Side-chain replacements in a minibinder against an ESAT-6-like protein

A tryptophan sits at the end of a helix in the target, an ESAT-6-like protein from Bacilli, just before the chain turns into the next helix. It marks one end of a long site, against which a 63-residue minibinder lays two helices of its own. Structures and outcomes alike are computed rather than measured, with each effect read from a comparison of predicted interfaces.

Target sequence: MAGAISLTPEELRSQASVYTTAASSIEAEIQKVSSTNDAIASTWQGQAFNAYLEQFEQLRANVKQMEELLVSVNQQLIAYANTVEERDVADKASFGF

Starting binder: SSEEEIKEARRALLRLLVKLMRGLKGQDEEGARQVASMIRFLASEFPEDFEDIAKEVDEILAQ

The predicted pose of the binder on its target:
């Protein structure tokens, strides 16, 4: 069954941070490649390099969408952690703890 | 020579692209495959010089 993972709110929030860390790390690598492309462009010009640059810009646009999805997953995991925490508090109050 | 300068610059770029590929693996499989294709394209002009990078790409894709 989907959702069979039994995680505490703390574990859910920790998992959520993995996604934003991944997004930031990927963006940092994209920026390093972009900077290197710019540095090379003045000395390496031609159809092969231009074809590569076109592929890189397509990748960059697609990676941006993926980074936005990773941020969205982070937000959803935090909301779920808050929901689980609210349920746990309500359950505890039911039992008189 | 200018060929050696081209190879050196390309190797530096290819190493960055491998790092990017690893970062995408497990998060964006289509993106990782696209980077692999870009690496192979850039490596193809000097295949013996970049054989190590080609092997690394194959290893990443097999994971």
């Amino acid at each position: 069954m989907a959702g069979a993972i039994s995680l505490t709110p703390e574990e859910l929030r920790s998992q959520a941070s993995v996604y934003t860390t991944a997004a930031s790390s990927i963006e940092a690598e994209i920026q390093k490649v972009s900077s290197t492309n710019d540095a090379i462009a003045s000395t390496w010009q031609g159809q092969a390099f231009n074809a590569y640059l076109e592929q890189f810009e397509q990748l960059r646009a697609n990676v941006k969408q993926m980074e936005e999805l990773l941020v969205s997953v982070n937000q959803q995991l935090i909301a779920y952690a808050n929901t689980v925490e609210e349920r746990d508090v309500a359950d505890k109050a039911s039992f008189g703890f | 020579s200018s060929e050696e300068e081209i190879k050196e610059a390309r190797r530096a770029l290819l190493r960055l692209l491998v790092k990017l590929m690893r970062g995408l693996k497990g998060q964006d499989e289509e993106g990782a495959r696209q980077v692999a294709s870009m690496i192979r394209f850039l490596a193809s002009e000097f295949p013996e010089d970049f054989e190590d990078i080609a092997k690394e790409v194959d290893e990443i894709l097999a994971q």

Binder helix 1 runs from that tryptophan, target W44, past target I40, T36 and V33 to I26. Binder helix 2 lies against target L59, Q55, Y52 and A48. Each round makes replacements in the incumbent, the best binder so far, and is judged against it.

Q: What would you expect K19→E together with L20→A to do to the strength of binding, if anything?

A: Probably weaken it, so the starting design stays. In helix 1, both original residues touch target E29, while L20 also meets target I30 and K19 lies near the like charge of target K32. The variant cannot be placed reliably. Alanine may leave a gap, or glutamate may repel E29, but the pair does not separate these ideas.

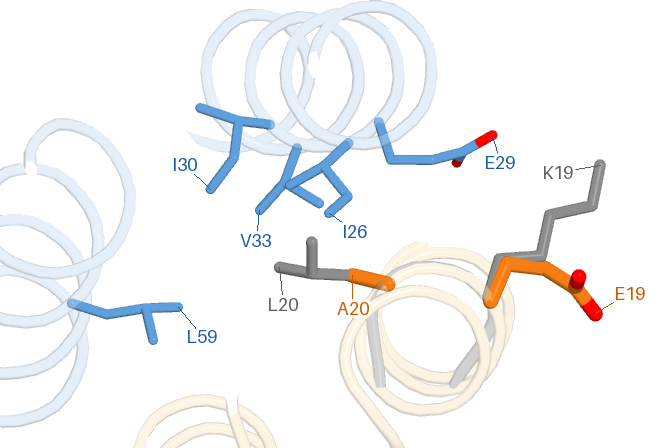
K19→E and L20→A laid onto the incumbent's pose near target E29 and I30, with old side chains gray, new ones orange and target residues blue. Here and below, any dashes link polar atoms that lie close in one sampled model; some don't hold up in repeat predictions, and the text doesn't count them.

Q: If the binder carried L20→M, would its binding get stronger?

A: No, it is predicted to weaken instead. Leucine rests against target E29 and I30, whereas the methionine variant has no dependable fit. Both side chains are nonpolar, which suggests that leucine's compact, branched shape matters here.

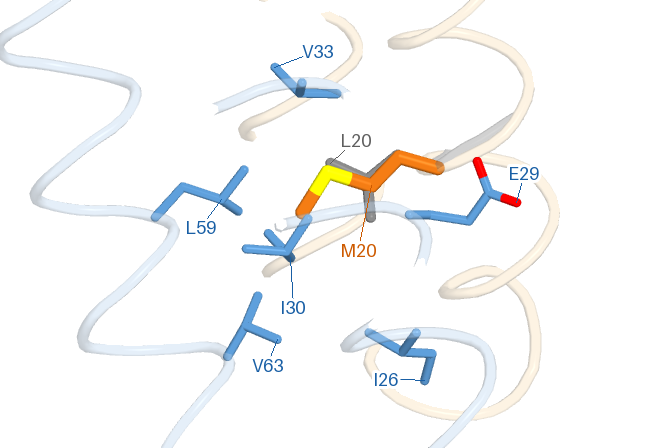
L20→M overlaid on the incumbent's pose near target I26, E29, I30 and V33.

Q: Does the R10→K variant enhance binding to the target?

A: No, it reduces predicted binding. Arginine in helix 1 lies against target W44, and with lysine the arrangement of the complex becomes uncertain. The charge is unchanged, so lysine may simply offer the aromatic ring a poorer surface.

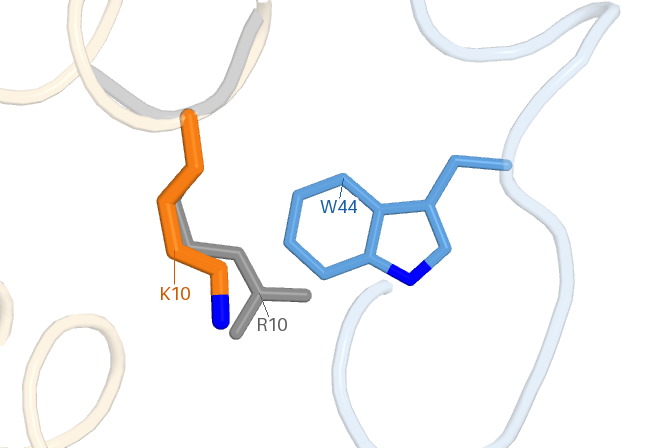
R10→K overlaid on the incumbent's pose beside target W44.

Q: Is the L42→Y variant a weaker or stronger partner for the target?

A: Weaker, the prediction suggests. Leucine in helix 2 nestles against target W44 and Y52. No trustworthy structure emerges for the variant, but a larger, rigid ring with a hydroxyl plausibly fits poorly beside these aromatic residues.

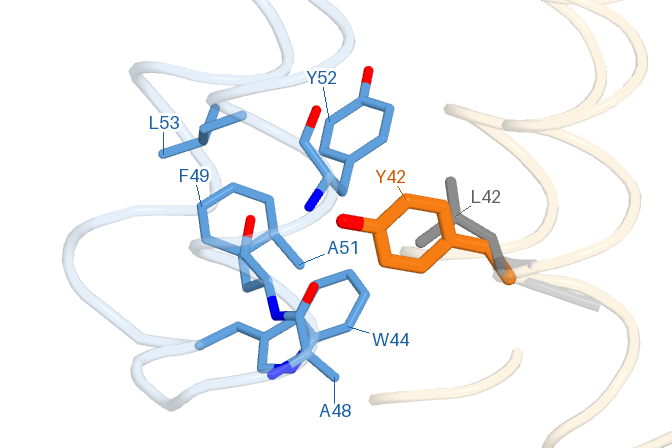
L42→Y overlaid on the incumbent's pose among target W44, F49 and Y52.

Q: Suppose I introduce Q34→L. What happens to binding?

A: Predicted binding decreases. Glutamine in helix 2 makes a hydrogen bond to the backbone of target Q55 and leans on target L59. The variant's placement is unresolved, but a leucine side chain cannot make that bond, which may explain the loss.

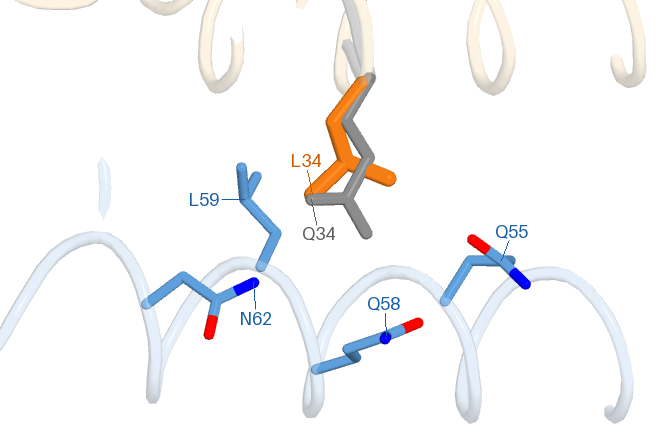
Q34→L overlaid on the incumbent's pose near target Q55, L59 and N62.

Q: What would you expect A9→V to do to binding?

A: Weaken it, by the prediction. Alanine in helix 1 only grazes target I40. Valine might seem able to close the gap, yet the variant has no reliable placement, and the contacts do not explain why.

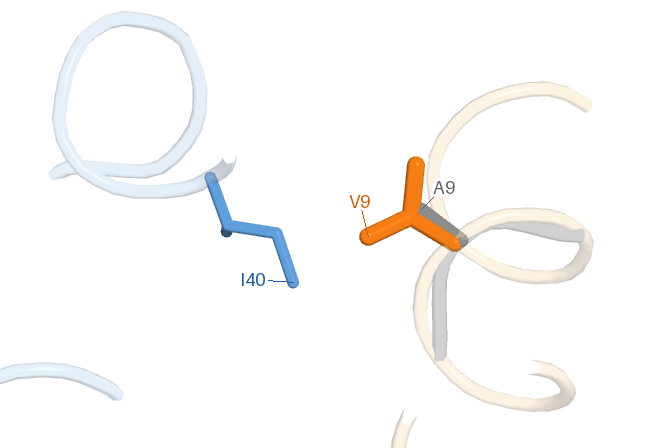
A9→V overlaid on the incumbent's pose beside target I40.

Q: If the binder carried Q34→Y and V35→I, would it bind more strongly?

A: No, it would be expected to bind more weakly. These helix 2 neighbors both touch target L59, and their new contacts are uncertain. Losing the glutamine's bond to target Q55 or crowding L59 could be responsible, and neither replacement can be singled out.

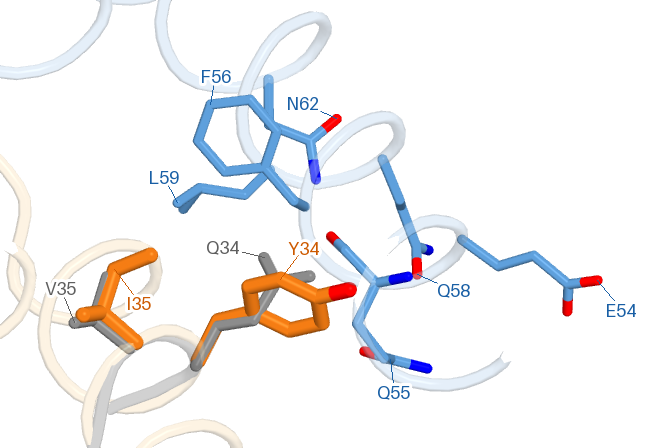
Q34→Y and V35→I overlaid on the incumbent's pose near target Q55, F56 and L59.

Q: Does combining G23→I with L42→Q enhance binding?

A: No, it reduces computed binding, and the starting design remains the incumbent. G23 in helix 1 just brushes target I26, while binder L42 meets target W44 and Y52. The variant yields no clear complex. Glutamine may be too polar for those rings, or isoleucine too bulky for glycine's place.

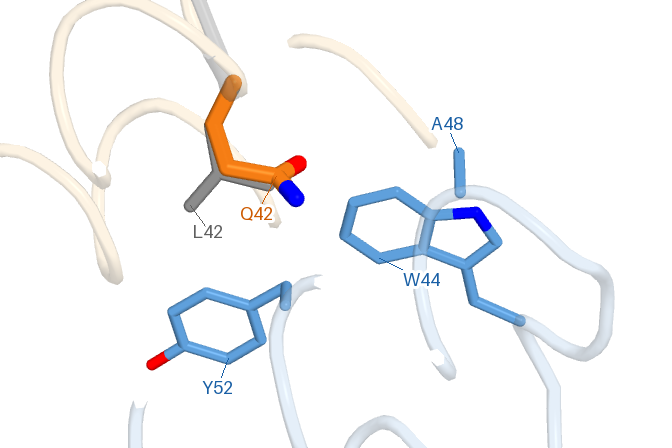
L42→Q overlaid on the incumbent's pose near target W44, A48 and Y52.

Q: Is the G31→N variant a weaker or stronger partner?

A: Far stronger in the prediction, and it becomes the incumbent. Glycine in helix 2 hardly reaches target L59, whereas asparagine settles against both L59 and V63, apparently filling space that glycine leaves empty. Elsewhere, binder A9 now meets target I40 and binder K19 forms a salt bridge with target E29. Binder Q27 loses target I26 and binder L42 loses target W44, so a wider adjustment of the interface may contribute.

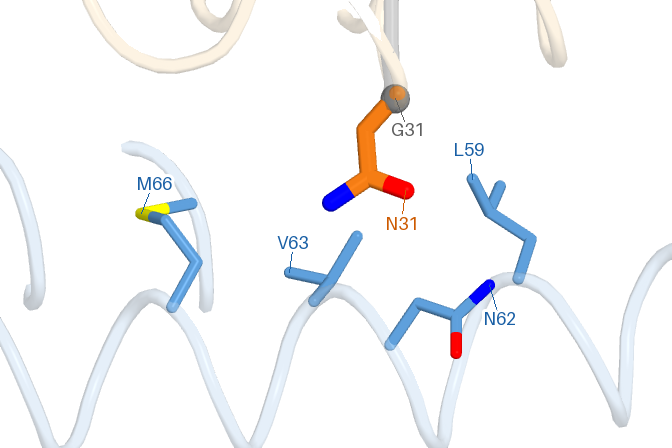
G31→N with target L59, N62, V63 and M66.

Q: Suppose I introduce L20→M and F41→M. What happens to binding?

A: Predicted binding decreases sharply. Binder L20 contacts target E29 and I30, and F41 in helix 2 covers target A48 and A51. The variant cannot be positioned with confidence. L20→M is unfavorable alone in the starting design and probably contributes here, while the share of F41→M is unknown.

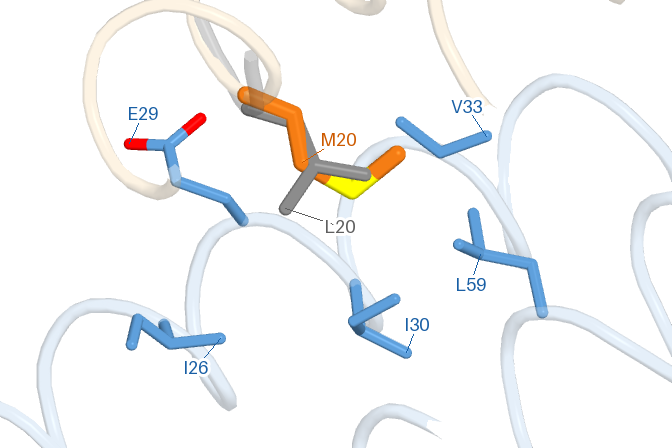
L20→M with target I26, E29, I30 and V33.

Q: What would you expect L16→S to do to binding, if anything?

A: Probably nothing, so the incumbent keeps leucine. In helix 1, L16 lies across target K32, V33 and T36, while serine only skims the latter two. Binder I6, R10 and L13 gain contacts with target T43, I40 and W44 respectively, which may offset the loss.

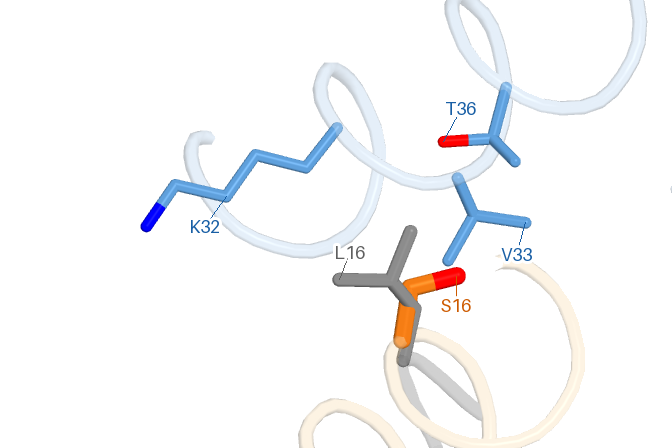
L16→S with target K32, V33 and T36.

Q: If the binder carried M38→H, would its binding get stronger?

A: No, it is predicted to weaken greatly. Methionine reaches from helix 2 in among target Y52, Q55, F56 and L59. The histidine variant has no credible placement, and a stiff, polar ring seems a poor match for this mostly hydrophobic pocket.

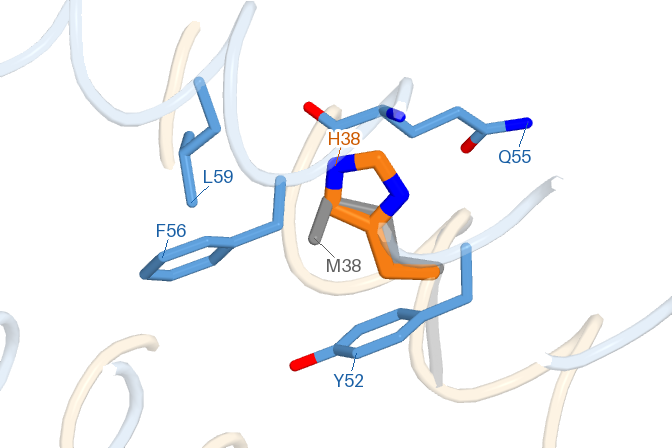
M38→H overlaid on the incumbent's pose among target Y52, Q55, F56 and L59.

Q: Does the L42→H variant enhance binding?

A: No, it greatly reduces predicted binding. In this incumbent, leucine rests on target Y52, and where histidine would settle is uncertain. Together with the tyrosine result, this suggests that the position takes poorly to rings bearing polar atoms.

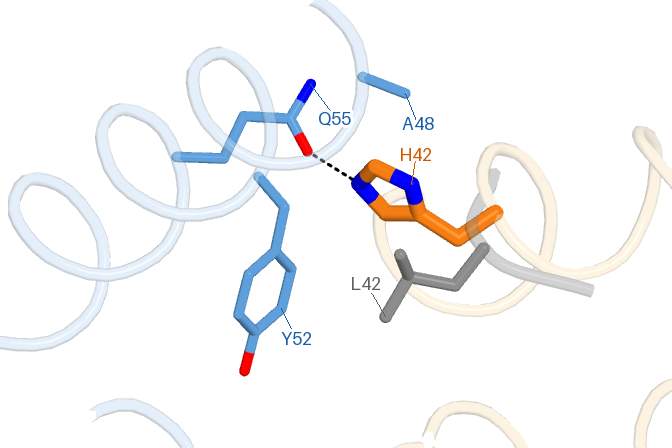
L42→H with target A48, Y52 and Q55.

Q: Is the M38→I variant a weaker or stronger partner?

A: Much weaker, as modelled. Isoleucine retains methionine's contacts with target Y52, Q55 and L59 but misses F56. Binder L42 regains target W44 without making up the difference. Being shorter and branched close to the backbone, isoleucine probably cannot reach deeply enough, so nonpolar character alone seems insufficient.

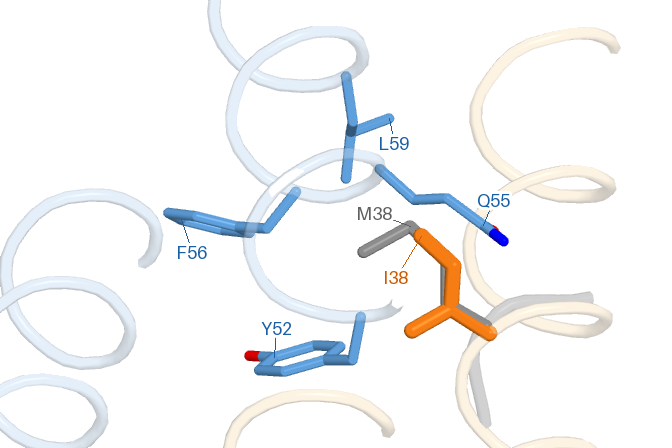
M38→I with target Y52, Q55, F56 and L59.

Q: Suppose I introduce I6→K. What happens to binding?

A: Predicted binding increases, and K6 joins N31 in the incumbent. Near the start of helix 1, isoleucine and lysine both touch target W44, while farther along binder Q27 recovers target I26. A long, positively charged side chain can sit favorably against tryptophan, but the contacts do not establish that as the cause.

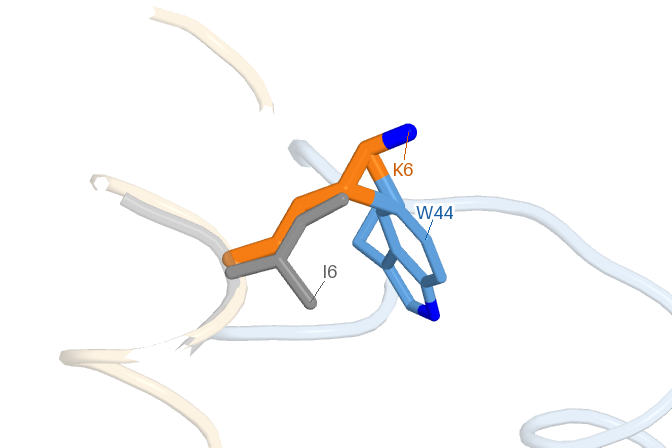
I6→K beside target W44.

Q: What would you expect L13→H together with F41→I to do to binding?

A: Probably strengthen it, and both replacements are carried forward. In helix 1, L13 touches target T36, I40 and Y52. Histidine keeps those contacts, reaches target W44, and makes hydrogen bonds with target N37, W44 and Y52. In helix 2, F41 covers target A48, A51 and Y52, whereas isoleucine meets target A48 and Q55.

The neighbors shift too. Binder K6 moves from target W44 to T43, and binder R10 touches T43 and bonds to its backbone, while binder A9 and L16 lose target I40 and K32 respectively. Histidine plausibly satisfies polar groups that leucine can only cover, but neither replacement is tested alone, so the gain belongs to the pair.

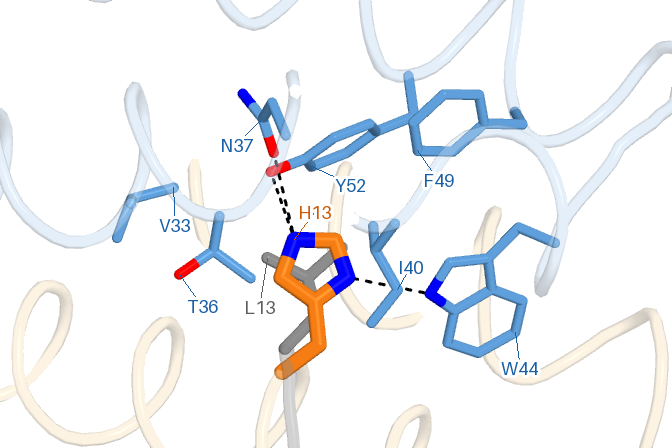
L13→H with target T36, N37, I40, W44 and Y52.

Q: If the binder carried Q27→F and M38→L, would its binding get stronger?

A: No, predicted binding stays about the same, and neither is kept. At the end of helix 1, Q27 touches target I26, while phenylalanine turns to target V18, Y19, A22 and L70. At binder position 38, leucine preserves methionine's partners, including the target F56 that isoleucine misses. Binder N31 gains target V63, and binder L24 loses target M66. Leucine thus looks tolerable, although opposing effects could be cancelling.

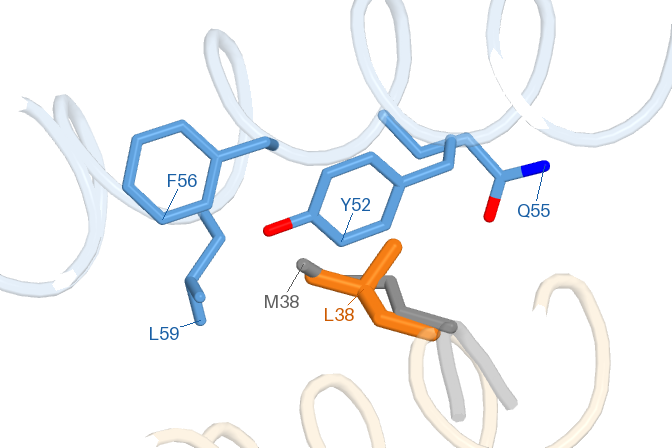
M38→L with target Y52, Q55, F56 and L59.

Q: Does the L42→I variant enhance binding?

A: No, it reduces computed binding. Leucine now contacts target W44, F49 and Y52, and isoleucine misses F49. Binder K6 and R10 also let go of target T43. A restored contact from binder L16 to target K32 and a hydrogen bond from binder S37 to target Q55 do not compensate. Even moving the side chain's branch appears to disturb this aromatic corner.

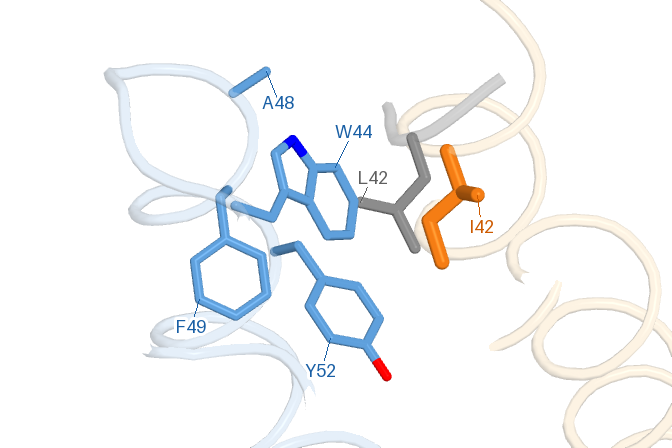
L42→I with target W44, A48, F49 and Y52.

Q: Is the R10→M variant a weaker or stronger partner?

A: Apparently neither, by the prediction, so arginine stays. Methionine gives up arginine's contact and backbone bond with target T43, but keeps target W44 and adds I40. Binder H13 trades its bond to target W44 and its packing against Y52 for a bond to target T36 and packing against N37, and binder L14 loses W44. Since lysine fares worse in the starting design, a good fit against the ring may matter more than charge, though the backgrounds differ.

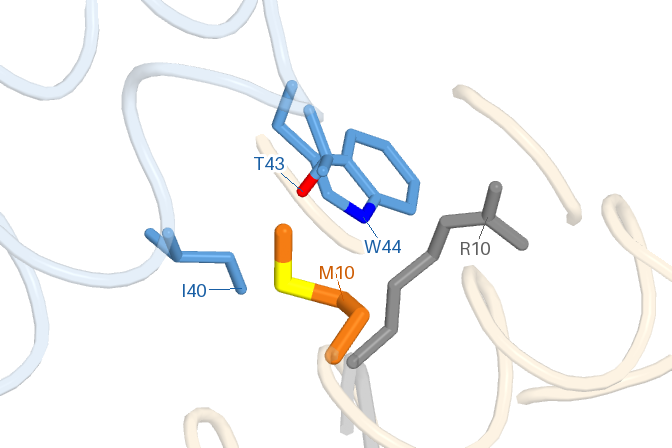
R10→M with target I40, T43 and W44.

The best design overall carries I6→K, L13→H, G31→N and F41→I. Its interface is confidently modelled, and it is predicted to bind far better than the start.

Final binder: SSEEEKKEARRAHLRLLVKLMRGLKGQDEENARQVASMIRILASEFPEDFEDIAKEVDEILAQ

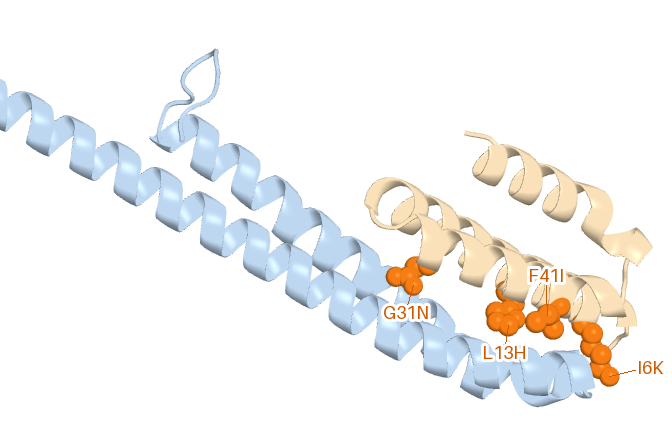
The whole final complex, with the target pale blue, the binder pale orange and the side chains that differ from the start as orange spheres.

The predictions favor a binder with a closely fitted nonpolar core. Binder position 38 wants a side chain that reaches target F56, meaning methionine or possibly leucine. Leucine is preferred at position 42, against target W44, F49 and Y52, and at position 20, against target I30. At position 31, asparagine against target L59 is strongly favored over glycine.

Around that core, they favor well-placed polar groups: glutamine at binder position 34 for the backbone of target Q55, and histidine at 13 among target N37, W44 and Y52, paired with isoleucine at 41. Near target T43 and W44, lysine suits binder position 6, and arginine or methionine suits 10. Position 16 looks forgiving, as perhaps does 27.

They disfavor histidine or isoleucine at binder position 38, polar rings or isoleucine at 42, methionine at 20, leucine at 34, lysine at 10 and valine at 9. Several of these look like conservative replacements, but in the modelled site a side chain's shape and reach appear to count as much as its chemical class.